# Fitting an antibody to a TIGR00156 family protein

A tryptophan flanked by two aspartates sits in a loop of the target, a TIGR00156 family protein from Enterobacteriaceae. Nearby strands add a tyrosine, aliphatic side chains and several charges to the site. All structures and binding outcomes here come from a structure prediction model, not from measurement.

Target sequence: MVSSVEQPGYVQGGFTGPAPTQTSVSQAKKQWDDAWVVLEGNIIRQVGHELYEFRDSSGTVYVDIDNKYWMGQTASPADKVHIEGEVDRDWDGIKIDVKNIRVMK

Starting antibody Fv: VH: EVKLVESGGGLVKPGGSLKLSCTASGIRLSSKMMSWVRQIPEKRLEWVASIDKKENIYYPDSVKGRFTISRDNVRNILYLQMSSLRSEDTALYYCARHGDNDYWGQGTLVTVSS VL: DIVMTQAAFSNPVTLGTSASISCRSTKSNSDDLLEGGVYWYLQKPGQSPQLLIYQDSQRFSGVPDRFSSSGSGTDFTLRISRVEAEDVGVYYCAQFDLMTVTFGGGTKLEIK

Modelled complex:
Amino acid sequence: MVSSVEQPGYVQGGFTGPAPTQTSVSQAKKQWDDAWVVLEGNIIRQVGHELYEFRDSSGTVYVDIDNKYWMGQTASPADKVHIEGEVDRDWDGIKIDVKNIRVMK
Amino acid sequence: EVKLVESGGGLVKPGGSLKLSCTASGIRLSSKMMSWVRQIPEKRLEWVASIDKKENIYYPDSVKGRFTISRDNVRNILYLQMSSLRSEDTALYYCARHGDNDYWGQGTLVTVSS
Amino acid sequence: DIVMTQAAFSNPVTLGTSASISCRSTKSNSDDLLEGGVYWYLQKPGQSPQLLIYQDSQRFSGVPDRFSSSGSGTDFTLRISRVEAEDVGVYYCAQFDLMTVTFGGGTKLEIK
């Protein structure tokens, strides 16, 4: 049943149906290539220019974070971070292509 | 149906440069990670470069700073620019894709000799 | 750095019997970050390498089920049951990682 009452100001848009929920590193490694994942954990160390090790309670995975997505934020290994992105599965393994990072200080 | 053809090999003196090409048909080189692998006279296979679909690039220490992998997505050609060549770079150079879509070319021979 | 070690020669085998080819890595495949896995290739004389097994245990398309891979940690084995004349060649193991690929030195399989 669609509501007939319109609120002042439009909803800015966006999809209101099912959305990805937070998962774990171990579960992310089971997803299809290009699957969207939402993870919470710590960036442990930088291993390349835009490549990092990310860890949660379930394991460790490489994450690729373009400098533009940092948005001026900084994180130490002690800072909890929220990341969202796509599984990038290829013949050399898996990494997460991060599209959004939020440092939780 | 899938064909990878390497070219550009030849004889070159130490310190010289050479650019290898890999022309592909039946696949898009930009769709998955591609590599260059060489086969050394001792029959050893050695990986020398990879480029992924986002154009992240990887090299072993043995060629880092001397070799550059690149990809022309419009022409569907993979390149390996080699500089400061040494005798130990003498090998048959393969263009390859690995995994569940494993394809190798026939190789192009590079000989580095005085 | 990862080193993959293979013996240069396998014992010559009688057609129809089993052969095993061993490969040892200096880095354990139980490492969380080593996700590409172990690959096995056959190279016949004058040919490019052809894939047999990828990502530890997956048989490549068209490879018969008499080829299988086993092992964990640092020790890996390719098993060939009911060896055929077409199996002659050099077998390479390889370890694939996000940032590196390392090949073993190859093991030559010969038929008696």

The prefixes H: and L: mark the antibody's heavy and light chains, and unprefixed residues belong to the target. Numbering is sequential along each chain. Each trial edits the reference, the best design so far.

## The heavy-chain loops and CDR-L3

Problem 1. In CDR-H2, H:Lys53 forms a salt bridge with Asp88. What does H:K53S do?

Solution. The variant is predicted to bind more weakly and is dropped. It cannot be placed reliably on the target, but a short, neutral serine would presumably forfeit the charge pair.

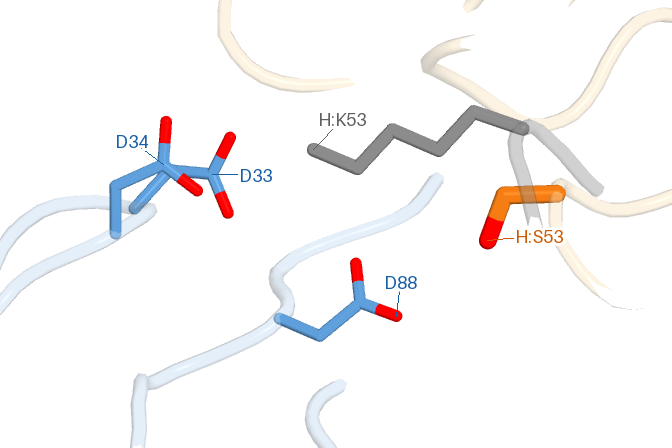
H:K53S near Asp33, Asp34 and Asp88, with the old side chain gray, the new one orange and target residues blue. The close-ups each come from a single predicted structure, whose polar contacts are dashed; a bond that most other predictions lack is treated as absent in the text.

Problem 2. H:His98 rests against Trp91, which H:Gly99 grazes. L:Leu98 contacts Leu51, Tyr62 and Lys95, while L:Met99 brushes Val47, Leu51 and Tyr62. How does H:H98F/H:G99W/L:L98N/L:M99F fare?

Solution. It is inferior by the score, and its position is uncertain. Three large rings may crowd the interface while asparagine removes nonpolar contact, but these effects cannot be separated.

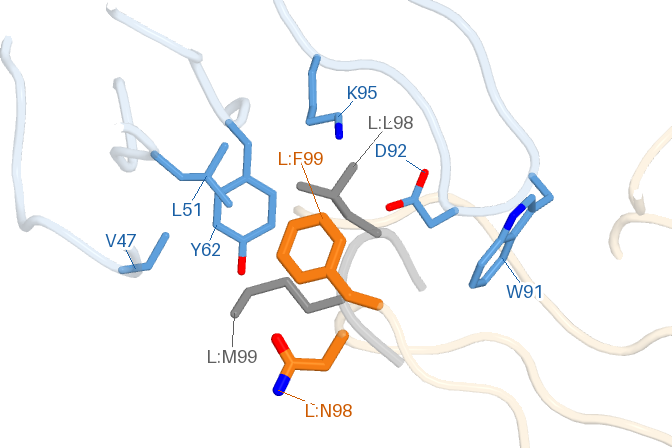
L:M99F/L:L98N with Val47, Leu51, Tyr62 and Lys95.

## CDR-L1 along the strands

Problem 3. H:Lys32 skims Asp90, and H:Ser35 meets Trp91. L:Asp32 hydrogen-bonds to Lys29 and Thr60, and L:Leu33 lies across Glu53, Thr60, Val61 and Tyr62. What follows from H:K32Q/H:S35G/L:D32L/L:L33M?

Solution. Weaker binding is predicted, with no dependable structure to inspect. One possible cost is that leucine cannot make aspartate's side-chain hydrogen bond to the Thr60 backbone.

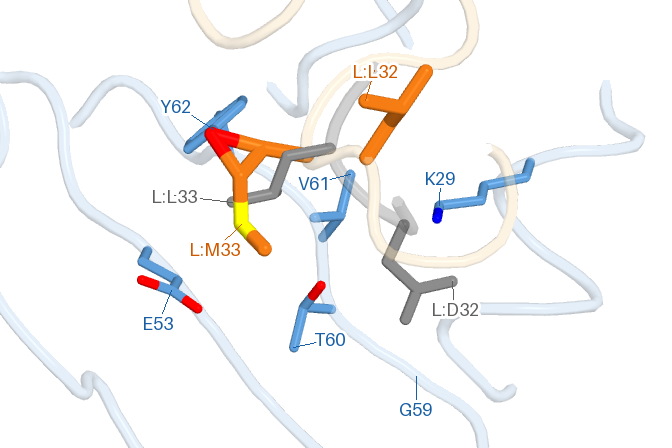
L:L33M/L:D32L beside Lys29, Glu53, Thr60 and Tyr62.

Problem 4. L:L33W alone puts a large aromatic ring where leucine covers that strand patch. Does it matter?

Solution. The variant is about level by the score, so the starting design remains the reference. Tryptophan leans only on Tyr62, perhaps trading leucine's broader fit for a comparable aromatic contact.

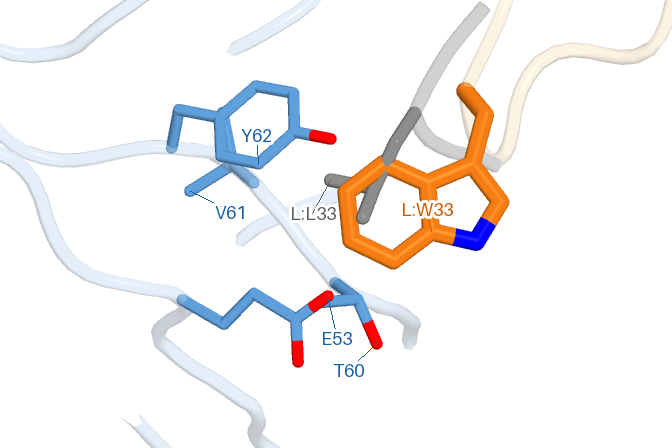
L:L33W with Glu53, Thr60, Val61 and Tyr62.

## Around the tryptophan loop

Problem 5. In CDR-H1, H:Met33 hydrogen-bonds through its backbone to Asp90 and Trp91, and presses against Trp91 and Asp92. What happens with H:M33A?

Solution. This design is predicted to bind more tightly and becomes the reference. Alanine keeps the backbone bonds and the Trp91 contact, giving up Asp92. The main chain probably does the useful work, and a shorter side chain may let the loop settle more easily.

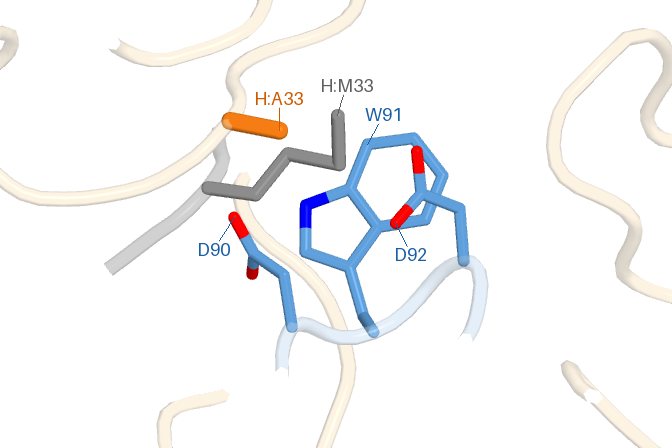
H:M33A beside Asp90, Trp91 and Asp92.

Problem 6. H:Ala33, H:His98 and L:Phe96 all contact Trp91, and H:Ser50 just reaches it. How does H:A33P/H:S50G/H:H98F/L:F96M compare?

Solution. It is inferior by the score. Proline, phenylalanine and methionine still meet Trp91, and L:Val101 joins them, but the backbone hydrogen bonds at H:33 disappear. Proline lacks an amide hydrogen, making it a plausible but unproven culprit.

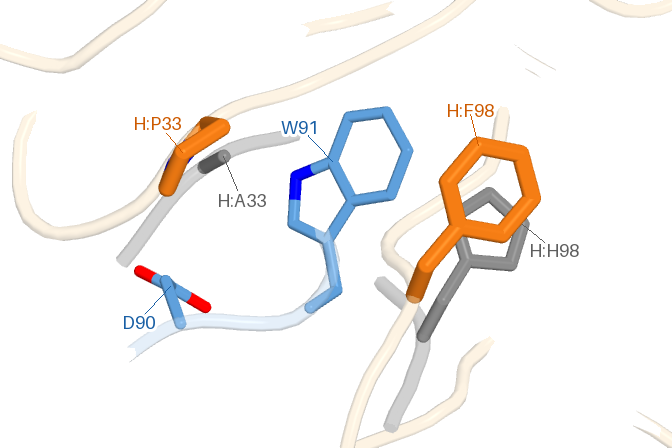
H:A33P/H:H98F with Asp90 and Trp91.

Problem 7. H:Lys53 pairs with Asp88, H:Gly99 grazes Trp91, and L:Asp31 has no lasting contact. L:Leu98 now touches Tyr62 and shares a backbone hydrogen bond with Asp92. What about H:K53R/H:G99H/L:D31N/L:L98R?

Solution. The variant is predicted to bind far more weakly, and no trustworthy arrangement emerges. Extra positive charge might seem to suit an acidic loop, but the bulkier side chains may not fit.

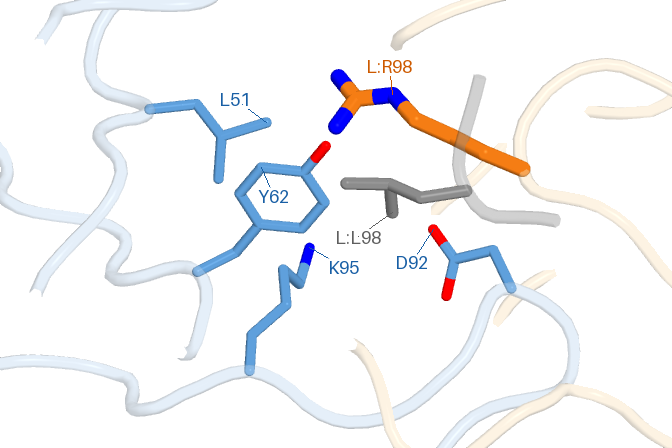
L:L98R among Leu51, Tyr62, Asp92 and Lys95.

Problem 8. H:Lys32 now hydrogen-bonds to the Arg89 backbone and lies against Asp90. H:Lys53 holds Asp88, while H:Gly99 and L:Phe96 border Trp91. Where does H:K32R/H:K53R/H:G99L/L:F96L land?

Solution. It is far inferior by the score, with its placement unresolved. Both arginines preserve charge, so shape or crowding is the likelier problem, though no single edit can be blamed.

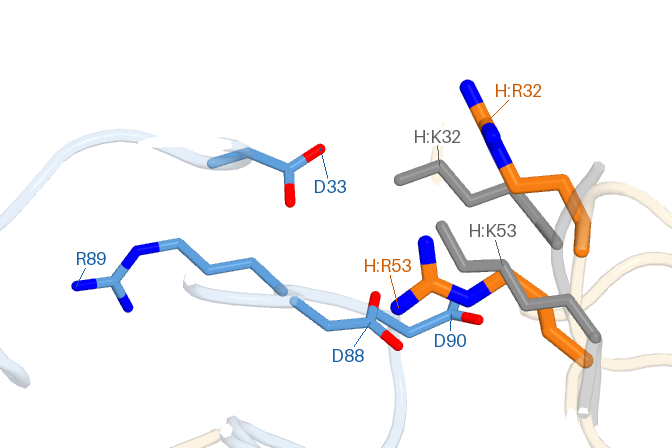
H:K32R/H:K53R laid onto the reference pose, near Asp33, Asp88, Arg89 and Asp90.

Problem 9. In CDR-L3, the ring of L:Phe96 sits against Trp91. What does L:F96M do by itself?

Solution. Tighter binding is predicted, and the edit joins H:M33A in the reference. Methionine keeps the contact, and L:Val101 now reaches Trp91 too. A flexible chain may wrap the indole better than a rigid ring does. The same edit is part of trial 6, so a losing combination can hide a useful change.

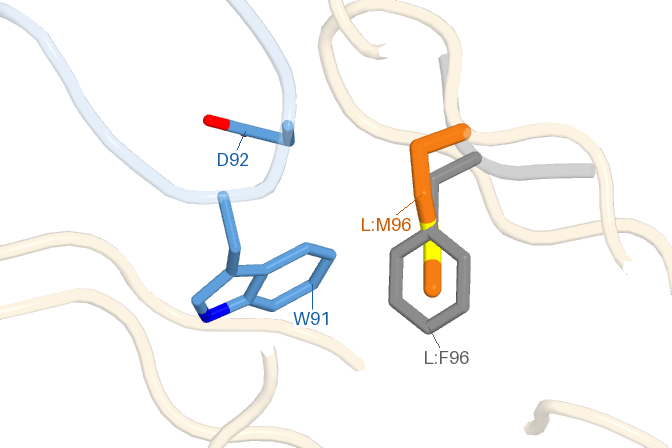
L:F96M next to Trp91 and Asp92.

Problem 10. H:His98 flanks Trp91 from CDR-H3. How does H:H98Y affect the design?

Solution. Predicted binding is essentially unchanged, and histidine stays. Tyrosine also lies against Trp91, while L:Met99 gains contact with that residue and H:Ser35 loses it. Either ring seems able to form this wall.

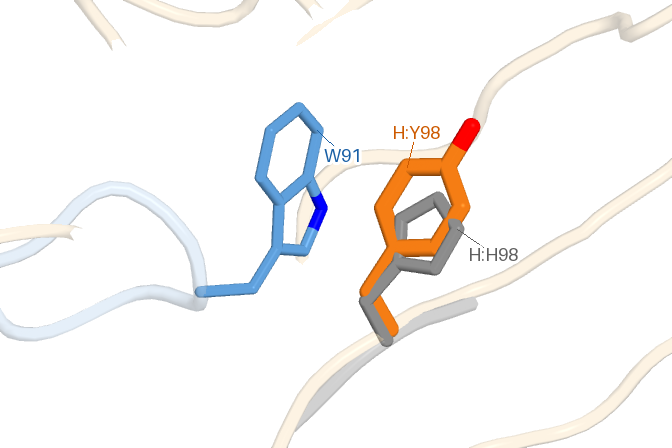
H:H98Y beside Trp91.

## CDR-L1 between helix and loop

Problem 11. L:Glu35 forms a salt bridge with Lys29, in a target helix, and touches Ile94. What is the effect of L:E35G?

Solution. The two designs are about even by the score, and the reference stands. Glycine only brushes Asp92 and Gly93. The lost bridge apparently adds little net benefit, perhaps because water solvates those charges about as well.

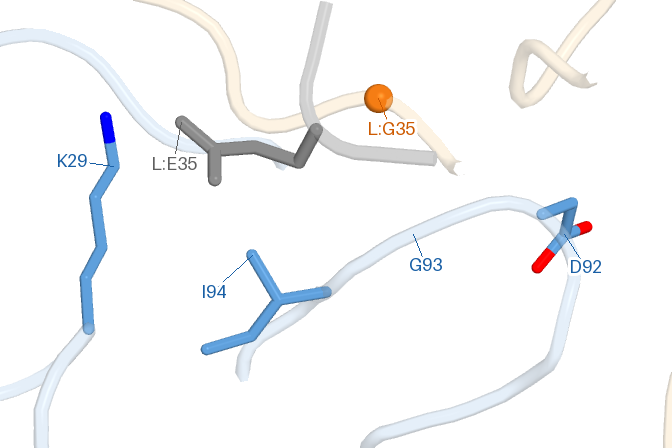
L:E35G with Lys29, Asp92, Gly93 and Ile94.

Problem 12. H:Arg97 and H:Gly99 lie at the fringe of Trp91. L:Asp32 bonds to Thr60 and now also pairs with the charge of Lys29, while L:Leu33 covers the strand patch. What comes of H:R97K/H:G99R/L:D32A/L:L33I?

Solution. This variant is predicted to bind far more weakly and has no reliable pose. Alanine cannot make aspartate's polar side-chain contacts. Also, every combination replacing H:Gly99 has fared poorly, which suggests limited room there without proving it.

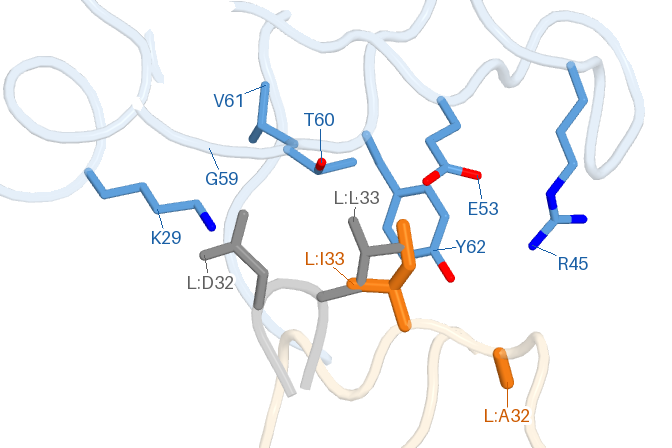
L:L33I/L:D32A near Lys29, Glu53, Thr60 and Tyr62.

Problem 13. L:Tyr39 hydrogen-bonds to the backbone of Trp91. What happens when L:Y39N supplies a different polar group?

Solution. The result is inferior by the score. Asparagine makes no persistent contact, and neighboring interactions rearrange. It is probably too short to reach where tyrosine holds its hydroxyl.

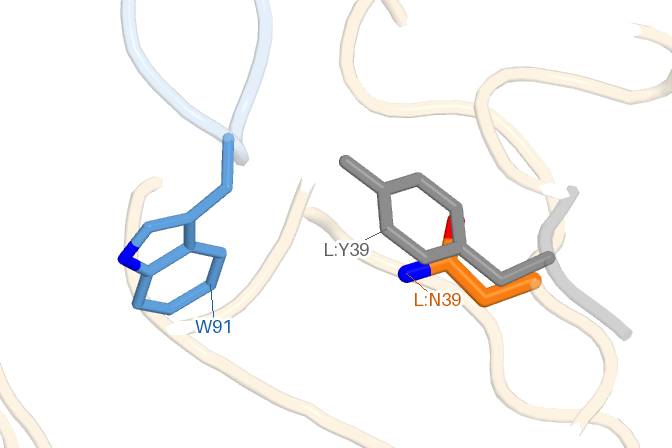
L:Y39N beside Trp91.

## The heavy chain and the aspartates

Problem 14. H:K53L puts a nonpolar side chain in place of the lysine paired with Asp88. How does it fare?

Solution. Far weaker binding is predicted. Leucine makes only glancing contact with Asp88 and Asp90, and the salt bridge is gone. Together with the serine trial, this suggests that the acidic patch calls for lysine's charge and reach.

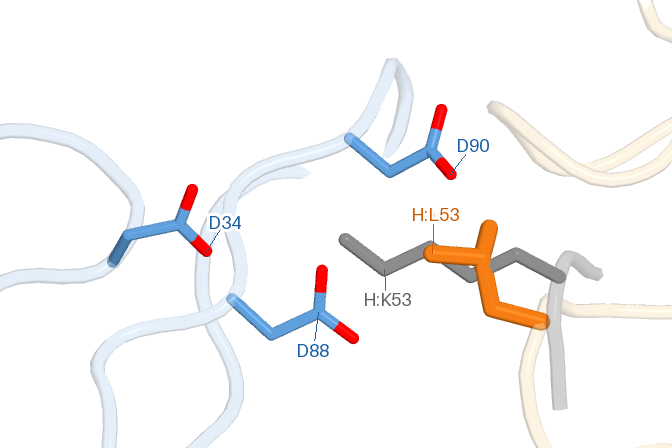
H:K53L with Asp34, Asp88 and Asp90.

Problem 15. H:His98 touches Trp91, whose neighbors are both acidic. What does H:H98R bring?

Solution. By the score, it is far inferior. Arginine gains a salt bridge with Asp92 but gives up the packing against Trp91, and H:Lys32 loses its hold on Asp33, Arg89 and Asp90. The new charge pair apparently cannot repay that disruption.

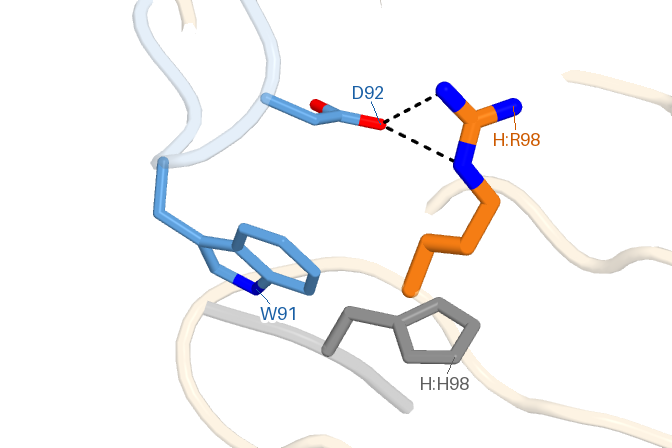
H:H98R near Trp91 and Asp92.

## The light chain across loop and strands

Problem 16. H:Ala33 bonds to Asp90 and Trp91, and L:Glu35 pairs with Lys29. L:Gly36 skims the tryptophan loop, and L:Met99 contacts Leu51. How does H:A33S/L:E35G/L:G36L/L:M99L compare?

Solution. It is predicted to bind more weakly. Serine adds a hydrogen bond to Asp90, L:Leu36 meets Trp91 and Gly93, and L:Leu99 contacts Asp92 instead of Leu51. Lys29, however, loses its salt bridges to both L:Glu35 and L:Asp32. The losses may outweigh the gains, but the contacts do not settle the cause.

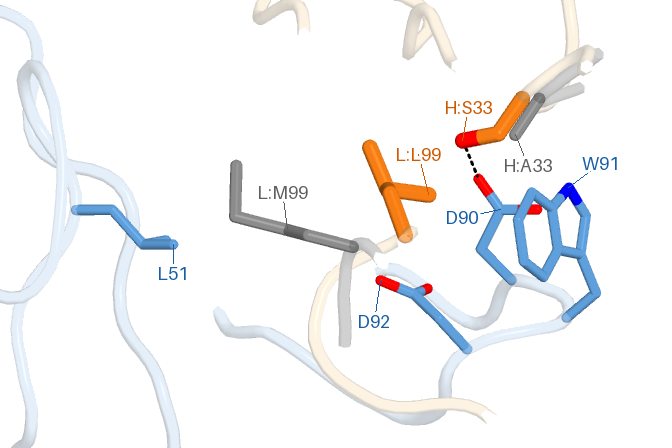
H:A33S/L:M99L with Leu51, Asp90, Trp91 and Asp92.

Problem 17. H:His98 rests against Trp91, and L:Glu35 engages Lys29 and Ile94. Neither L:Leu34 nor L:Gly37 has a consistent target partner. What results from H:H98Y/L:L34P/L:E35G/L:G37L?

Solution. The variant is superior by the score, and all four edits enter the reference. The pose shifts: L:Pro34 covers Glu53, Thr60, Val61 and Tyr62, L:Leu37 meets Asp92, and H:Tyr98 keeps the Trp91 contact. L:Gly35 just reaches Tyr62, to which L:Lys27 and L:Asp97 gain hydrogen bonds. Meanwhile, H:Asp52 releases Lys95 and H:Asn56 releases Asp64.

Since H:H98Y and L:E35G are each neutral alone, the gain may come from the other two edits or from the combination. Proline restricts a backbone while glycine frees it, so together they could reshape CDR-L1.

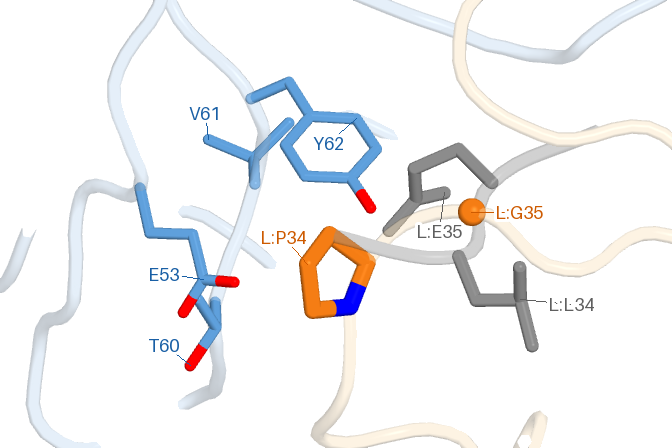
L:L34P/L:E35G near Glu53, Thr60, Val61 and Tyr62, with the old binder laid onto the new pose.

## The whole interface

The best design carries H:M33A/H:H98Y/L:L34P/L:E35G/L:G37L/L:F96M. It is predicted to bind far more tightly than the starting antibody, and its interface is modelled with confidence.

Final sequence: VH: EVKLVESGGGLVKPGGSLKLSCTASGIRLSSKAMSWVRQIPEKRLEWVASIDKKENIYYPDSVKGRFTISRDNVRNILYLQMSSLRSEDTALYYCARYGDNDYWGQGTLVTVSS VL: DIVMTQAAFSNPVTLGTSASISCRSTKSNSDDLPGGLVYWYLQKPGQSPQLLIYQDSQRFSGVPDRFSSSGSGTDFTLRISRVEAEDVGVYYCAQMDLMTVTFGGGTKLEIK

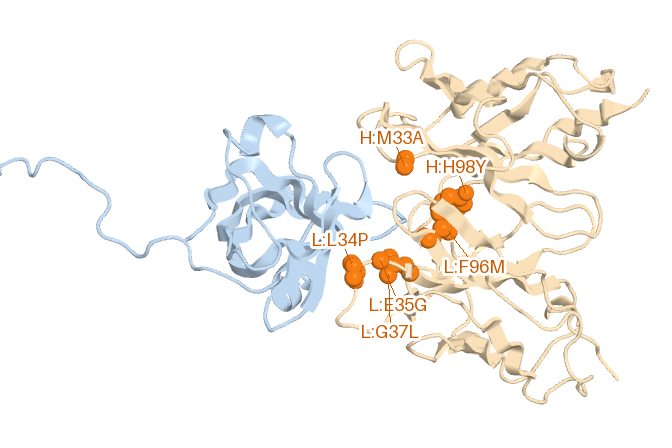
The final complex, with the target pale blue, the binder pale orange and side chains that differ from the start as orange spheres.

The predictions favor a close enclosure of Trp91. That means a small alanine at H:33 with its backbone free to hydrogen-bond, a flexible methionine at L:96, a histidine or tyrosine ring at H:98, and L:Tyr39 reaching the target backbone.

Around this core, lysines meet the acidic surface. H:Lys53 with Asp88 has the strongest support, and the final model also pairs H:Lys32 with Asp33, and H:Lys54 with Asp64 and Asp97. On the strands, the favored design gives Tyr62 nonpolar cover from L:Pro34 and L:Leu98, with hydrogen bonds alongside. The salt bridge from L:Glu35 appears dispensable.

The predictions argue against neutral replacements for H:Lys53, arginine at H:98 and a short side chain at L:39. Proline at H:33 and bulk at H:99 also look risky, although that evidence comes only from combined edits.